Scientist: The binder covers a patch of loops and helices on D,D-heptose 1,7-bisphosphate phosphatase from Clostridia.

The target sequence is MQKAVFLDRDGVINDNKMPVNKPEDFIFFPWTFEAIKMLNNAGYPVFVVTNQGGIEMGHLTHEDLKNIHDQMLADFHRQNIFICDIAYCPHFQSKCECRKPAPGMLFKLAKKHHIDLKASYMVGDREVDMDAGRRAGCKTIKIGKPCKNADYTAKNLLDAAKIIISAS

The starting 73-residue minibinder is NRAEEYEREMEQLYRQAKYLQRQAKKLAKSKSKDPEERRQARREYRRLYKRFRDIEDPLSRLWFLYMEEKGLF

Co-folded model of the target and the binder:
């Protein structure tokens, strides 16, 4: 089984000051490409796990989200940067097993891709990301302020990538 | 019982979240020809969205606690 890095999307890959409901709303942080390239070069498959409750709330559709992610992946691919797979949760009020802080998206990706979660990292900017990662058995990296379930704290995704590579 | 407590807390926060989103949608639809009014509306929209995000995490945690209490995991 392979070790991996799981990333939250909003606040980690892209700016989250505004909702992302269409491709033009998606603004990469300046460090995102370098950070993910470092992880790729170190042999880590990279996954995205994102709560997208705006779908249930009617702010965007599954097709809108696909268009956003297709553009994100195309932008990555032009730089020879690869995301192995993306899991998202469309729920806000509905009962489900996928919405973070539940670990369901991590379990789904790990089963599909044969990932050793205990040897893997979850990186996010919110407490619910750390909770989901911890419940899945991942090591956890919080971007921004420290929190209870974070094993490491990083300033941004580039800093997190450096921590992961150094800890390896 | 504890599940009912979580449900009531969630419902209160869901109502607040929906209110904030409705106010944000009204601001996003507003079209003024005055550039300063547009900038001000964008600032207020960002403020409302931040408040929504601050509610979103407690909601997700309460939802998880509810599901756990009901044995649905």
């Amino acid at each position: 089984m392979q070790k991996a890095v799981f990333l939250d999307r909003d606040g980690v890959i892209n700016d989250n000051k505004m909702p992302v409901n269409k491709p033009e709303d998606f603004i990469f942080f300046p460090w995102t490409f370098e950070a993910i390239k470092m992880l790729n070069n170190a042999g880590y498959p990279v996954f995205v796990v994102t709560n997208q409750g705006g779908i249930e709330m009617g702010h965007l559709t599954h097709e809108d989200l696909k268009n956003i992610h297709d553009q994100m992946l195309a932008d990555f691919h032009r730089q020879n940067i690869f995301i192995c797979d993306i899991a998202y949760c469309p729920h806000f009020q509905s009962k489900c097993e996928c919405r973070k802080p539940a670990p369901g998206m991590l379990f789904k990706l790990a089963k599909k891709h044969h990932i050793d979660l205990k040897a893997s990292y979850m990186v996010g900017d919110r407490e619910v990301d750390m909770d989901a990662g911890r419940r899945a058995g991942c090591k956890t990296i919080k971007i921004g302020k420290p929190c209870k379930n974070a094993d490491y704290t990083a300033k941004n995704l580039l800093d997190a990538a450096k921590i992961i590579i150094s800890a390896s | 019982n504890r599940a009912e407590e979580y449900e009531r807390e969630m419902e209160q926060l869901y109502r607040q979240a929906k209110y904030l989103q409705r106010q944000a949608k009204k601001l996003a639809k507003s079209k003024s020809k005055d550039p300063e009014e547009r900038r001000q509306a964008r600032r207020e929209y960002r403020r409302l969205y931040k408040r929504f995000r601050d509610i979103e995490d407690p909601l997700s945690r309460l939802w998880f606690l509810y599901m756990e209490e009901k044995g649905l995991f």

How do they meet?

Colleague: The binder's second helix makes most of the contacts, running from target Met18 and Pro19, past Phe92, to Arg126 and Arg135. Its first helix reaches target His59, Phe92 and Gln93. All structures and binding changes here are computed predictions, not laboratory measurements.

Scientist: Hypothetically, would mutating the binder's tyrosine 49 to phenylalanine make binding worse or better?

Colleague: Neither, by prediction. Either ring rests against target Lys17, Met18 and Pro19, so the hydroxyl seems dispensable. The starting design remains the parent sequence, our best so far.

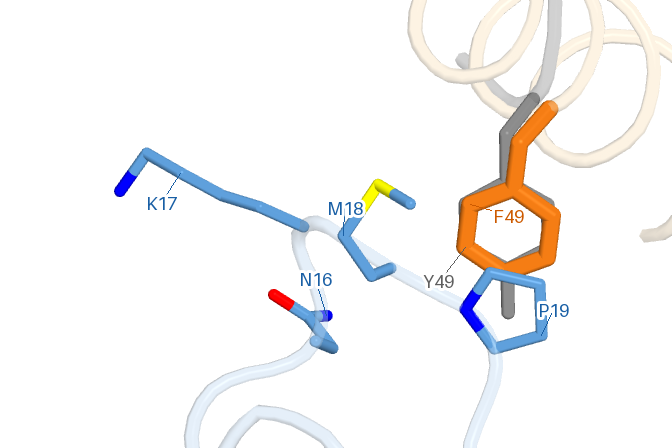
Tyrosine 49 to phenylalanine near target Lys17, Met18 and Pro19, with the old side chain gray, the new one orange and target residues blue. In every panel, a dashed line is a polar contact in that particular model; some don't hold up in repeat predictions, and the text doesn't count them.

Scientist: Does the tyrosine 14 to leucine variant hold the target more tightly?

Colleague: Seemingly yes, in the model, and it becomes the parent sequence. Leucine, on the first helix, gives up a hydrogen bond to target Phe92's backbone but still touches Phe92 and Gln93. A smaller hydrophobic group may fit better, though the contacts alone don't explain the gain.

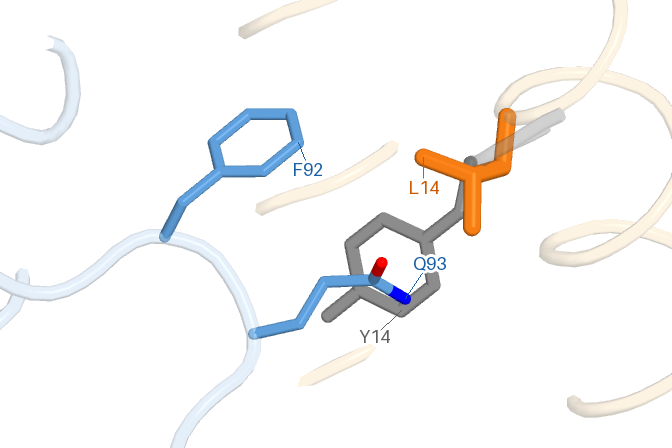
Tyrosine 14 to leucine beside target Phe92 and Gln93.

Scientist: Would arginine 53 to serine, with leucine 59 to tryptophan, make the binder better?

Colleague: Probably not; predicted binding looks worse. Serine hydrogen-bonds to target Arg126 and removes a like-charge pairing, but loses arginine's bond to target Asn16's backbone. Tryptophan keeps contact with target Phe92, bonds to its backbone and reaches Gln93. Meanwhile, binder Glu56 loses its salt bridges to target Arg99 and Arg126, which may outweigh those additions.

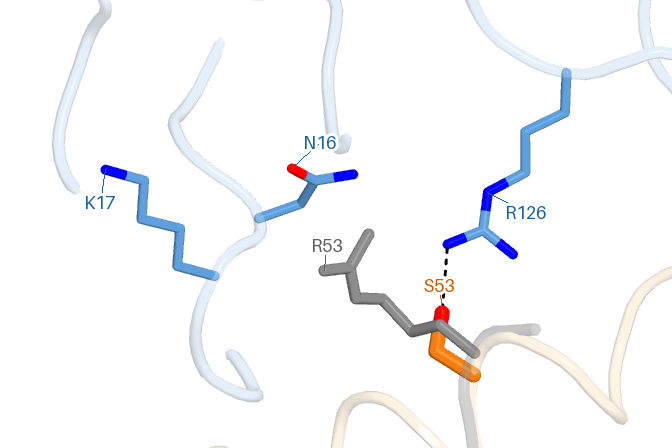
Arginine 53 to serine near target Asn16, Lys17 and Arg126.

Scientist: How does arginine 46 to phenylalanine, with serine 60 to alanine, compare with the parent sequence in affinity?

Colleague: It is predicted to fall far short. Phenylalanine touches target Met18, as arginine does. Alanine loses serine's hydrogen bond to target Arg99 and only grazes that region. Losing a bond with nothing in exchange could be costly, but either mutation may be responsible.

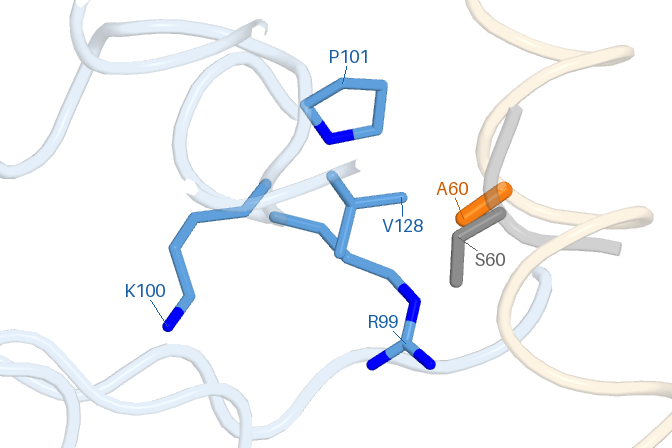
Serine 60 to alanine near target Arg99, Lys100 and Pro101.

Scientist: Does tyrosine 49 to lysine, with phenylalanine 73 to leucine, outperform the parent sequence?

Colleague: No, it underperforms badly in the prediction. Lysine keeps target Pro19 but loses Lys17 and Met18, perhaps because a flexible, charged chain can't replace a flat ring. At the binder's tail, leucine loses target Ala102 and finds no stable partner.

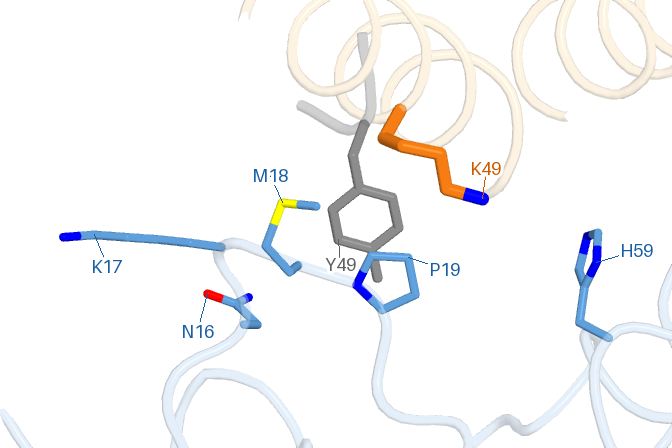
Tyrosine 49 to lysine near target Lys17, Met18 and Pro19.

Scientist: Assuming tyrosine 49 to phenylalanine were built on the Leu14 parent sequence, would it bind better?

Colleague: Probably not; they're predicted to be even. The ring again covers target Lys17, Met18 and Pro19. Binder Phe73 slips off target Ala102 without evident cost, hinting that Lys49 is the larger problem in the previous round.

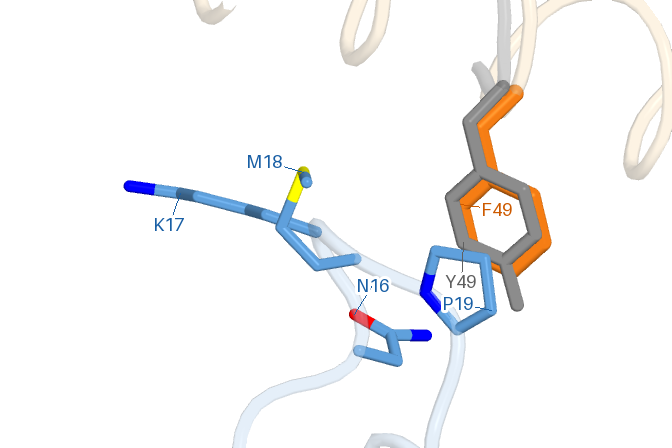
Tyrosine 49 to phenylalanine beside target Asn16 through Pro19.

Scientist: Would tyrosine 49 to phenylalanine plus phenylalanine 64 to leucine make binding worse or better?

Colleague: Worse, the model suggests. Phe49 keeps its contacts and is neutral alone, which implicates Leu64. Leucine still meets target Pro101, Ala102 and Arg135, and binder Glu68 gains a salt bridge to Arg135, but an aromatic face may suit proline and arginine better.

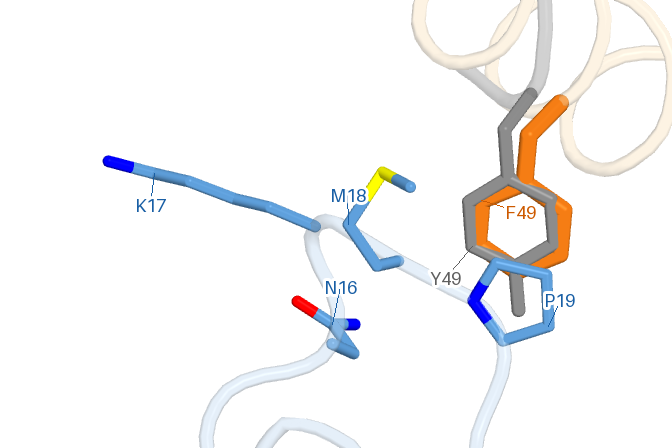
Tyrosine 49 to phenylalanine near target Lys17, Met18 and Pro19.

Scientist: Does phenylalanine 64 to tyrosine, with phenylalanine 73 to asparagine, hold on more tightly?

Colleague: Seemingly not; its predicted grip stays similar. Tyrosine keeps the ring's contacts and adds a hydrogen bond to target Arg135, while asparagine loses target Ala102. The effects might cancel, or both might be small. The parent sequence still carries only the Leu14 mutation.

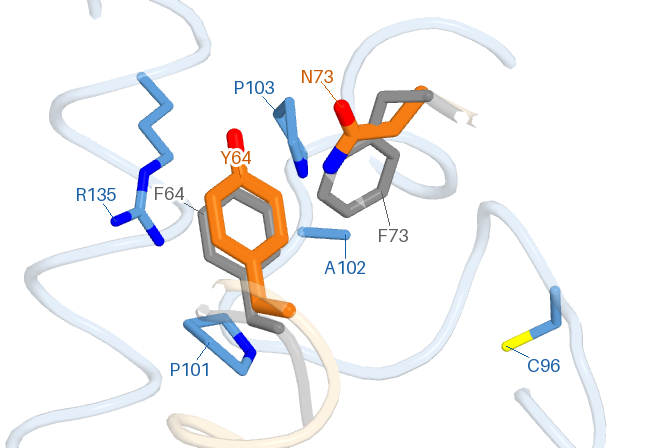
Phenylalanine 64 to tyrosine and phenylalanine 73 to asparagine near target Pro101, Ala102 and Arg135.

Scientist: Would arginine 46 to glutamine, with phenylalanine 64 to tyrosine, improve the binder?

Colleague: Probably, yes; predicted binding improves, and both mutations join the parent sequence. Glutamine keeps target Met18 and adds Lys17, where an uncharged neighbor may be more welcome than arginine. Tyr64 again bonds to target Arg135, and binder Trp63 shifts from target Ser94 and Lys95 to Cys96 and Arg99. Neither mutation appears alone, so the credit can't be divided.

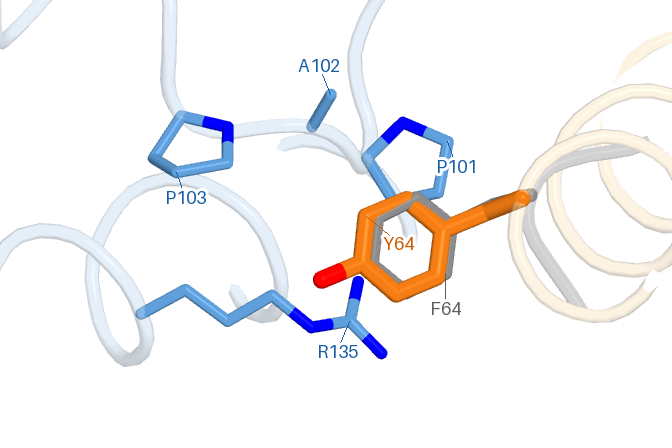
Phenylalanine 64 to tyrosine near target Pro101, Ala102 and Arg135.

Scientist: How does aspartate 57 to phenylalanine compare with that parent sequence?

Colleague: Its predicted affinity falls far short. The ring still touches target Arg126 and Val128, but aspartate's salt bridge to Arg126 is gone, and binder Arg53 no longer nestles against that arginine. This spot appears to need a negative charge more than hydrophobic bulk.

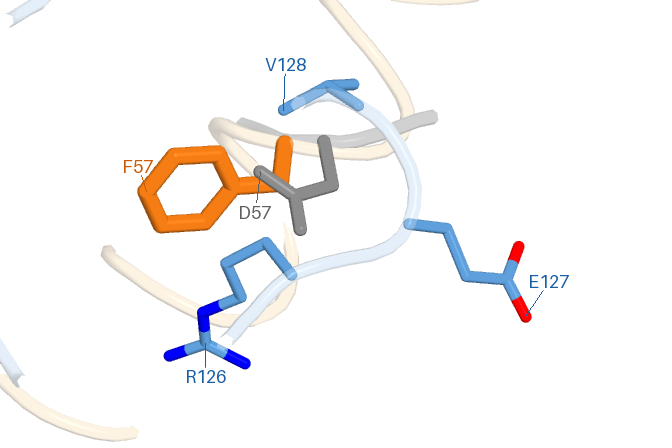
Aspartate 57 to phenylalanine beside target Arg126, Glu127 and Val128.

Scientist: Does serine 60 to tyrosine, with tryptophan 63 to methionine, outperform the parent sequence?

Colleague: Yes, it is predicted to, and both carry forward. Tyrosine trades serine's hydrogen bond for contact with target Phe92 and Arg99. Methionine keeps target Gln93 and Arg99 but gives up Cys96 and a bond to Ser94's backbone. Binder Met67 picks up Cys96, while binder Glu56 loses its salt bridge to Arg99. One helical turn apart, the slimmer methionine may make room for the tyrosine, with better packing repaying the lost polar contacts.

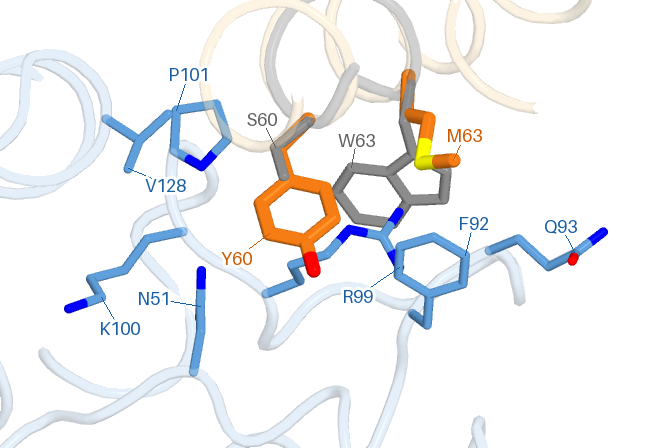
Serine 60 to tyrosine and tryptophan 63 to methionine near target Phe92, Gln93 and Arg99.

Scientist: If leucine 14 to lysine and tyrosine 64 to phenylalanine were built together, would they beat the parent sequence?

Colleague: Probably not; binding is expected to weaken. Lysine touches target Gln93 but loses Phe92, and phenylalanine cannot hydrogen-bond to target Arg135. Either loss could account for the drop.

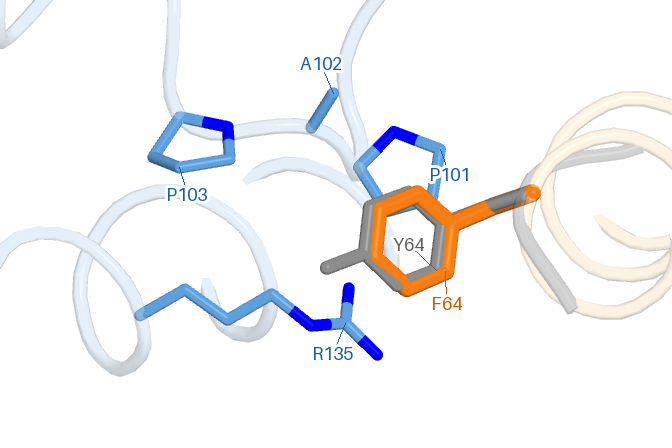
Tyrosine 64 to phenylalanine near target Pro101, Ala102 and Arg135.

Scientist: Hypothetically, would glutamine 21 to glutamate, with tyrosine 49 to phenylalanine, make binding worse or better?

Colleague: Neither, as modelled, so the parent sequence stays. Glutamate preserves the first helix's hydrogen bond to target His59 and adds contact with Met57, while Phe49 keeps tyrosine's partners. Amide and acid both accept hydrogen bonds, which may explain the tolerance.

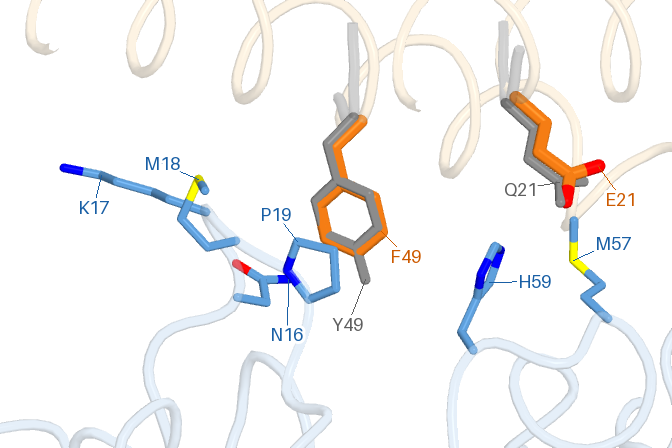
Glutamine 21 to glutamate and tyrosine 49 to phenylalanine near target Met18, Pro19, Met57 and His59.

Scientist: Does tyrosine 45 to phenylalanine, with tyrosine 64 to valine, grip more tightly?

Colleague: Seemingly not; its predicted grip loosens sharply. In the parent sequence, Tyr45 lies against target Met18 and Pro19, and Tyr64 against Pro101, Ala102 and Arg135. The variant can't be placed reliably, so its contacts are unknown. Valine is the more drastic change and the likelier cause, but that is only an inference.

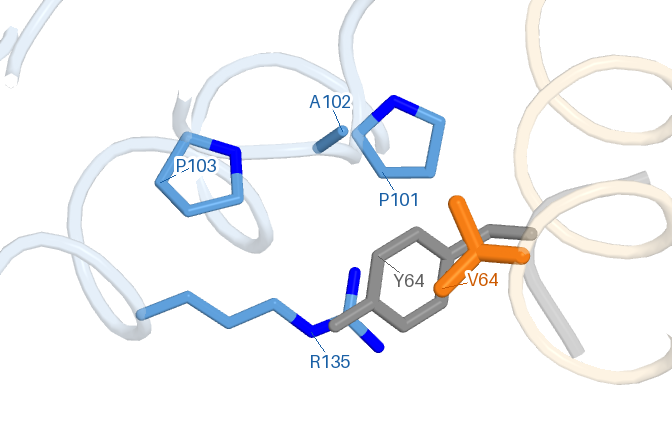
Tyrosine 64 to valine, laid onto the earlier design's pose, near target Pro101, Ala102 and Arg135.

Scientist: Would arginine 61 to isoleucine make the binder better?

Colleague: Probably not; predicted binding looks unchanged, so arginine stays. Isoleucine gives up salt bridges to target Glu127 and Asp131 but leans against Glu127 and Val128. That packing may compensate, or the bridges may contribute little.

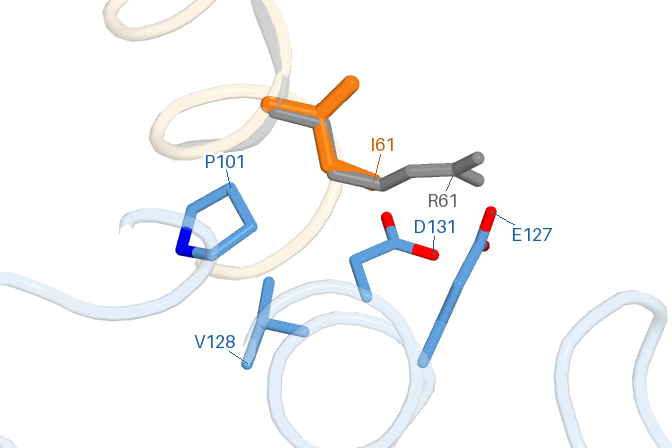
Arginine 61 to isoleucine near target Glu127, Val128 and Asp131.

Scientist: Which design comes out best overall?

Colleague: The one carrying Leu14, Gln46, Tyr60, Met63 and Tyr64. It is predicted to bind far better than the start, with a confidently modelled interface.

Its sequence is NRAEEYEREMEQLLRQAKYLQRQAKKLAKSKSKDPEERRQARREYQRLYKRFRDIEDPLYRLMYLYMEEKGLF

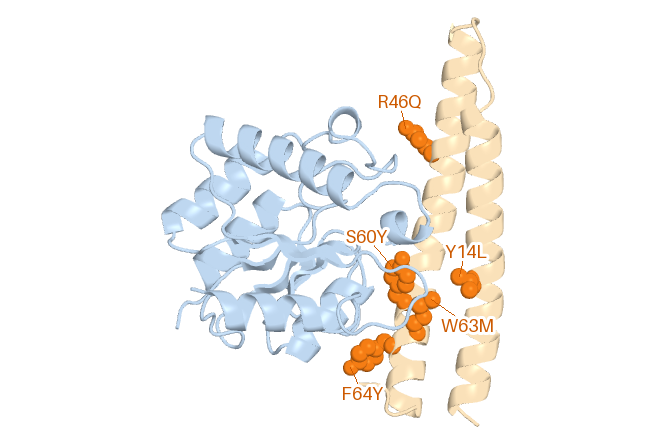
The final complex, with the target pale blue, the binder pale orange and side chains that differ from the start as orange spheres.

Scientist: What does this target want from a binder?

Colleague: The predictions favor hydrophobic cover around target Phe92, supplied by binder Leu14, Phe52, Leu59 and Tyr60, with Met63 alongside. They favor an aromatic ring at binder position 49, either tyrosine or phenylalanine, against target Lys17, Met18 and Pro19, with Tyr45 and Gln46 nearby. Another ring suits position 64, probably best as tyrosine bonding to target Arg135. Binder Asp57 should keep its salt bridge to target Arg126, whereas positions 21 and 61 look more forgiving.

The clearest things to avoid are replacing Asp57 with a hydrophobic ring and putting an aliphatic side chain at 64. Lysine at 14 or 49, alanine at 60, phenylalanine at 46, and serine at 53 with tryptophan at 59 are also disfavored, though that evidence comes only from paired mutations.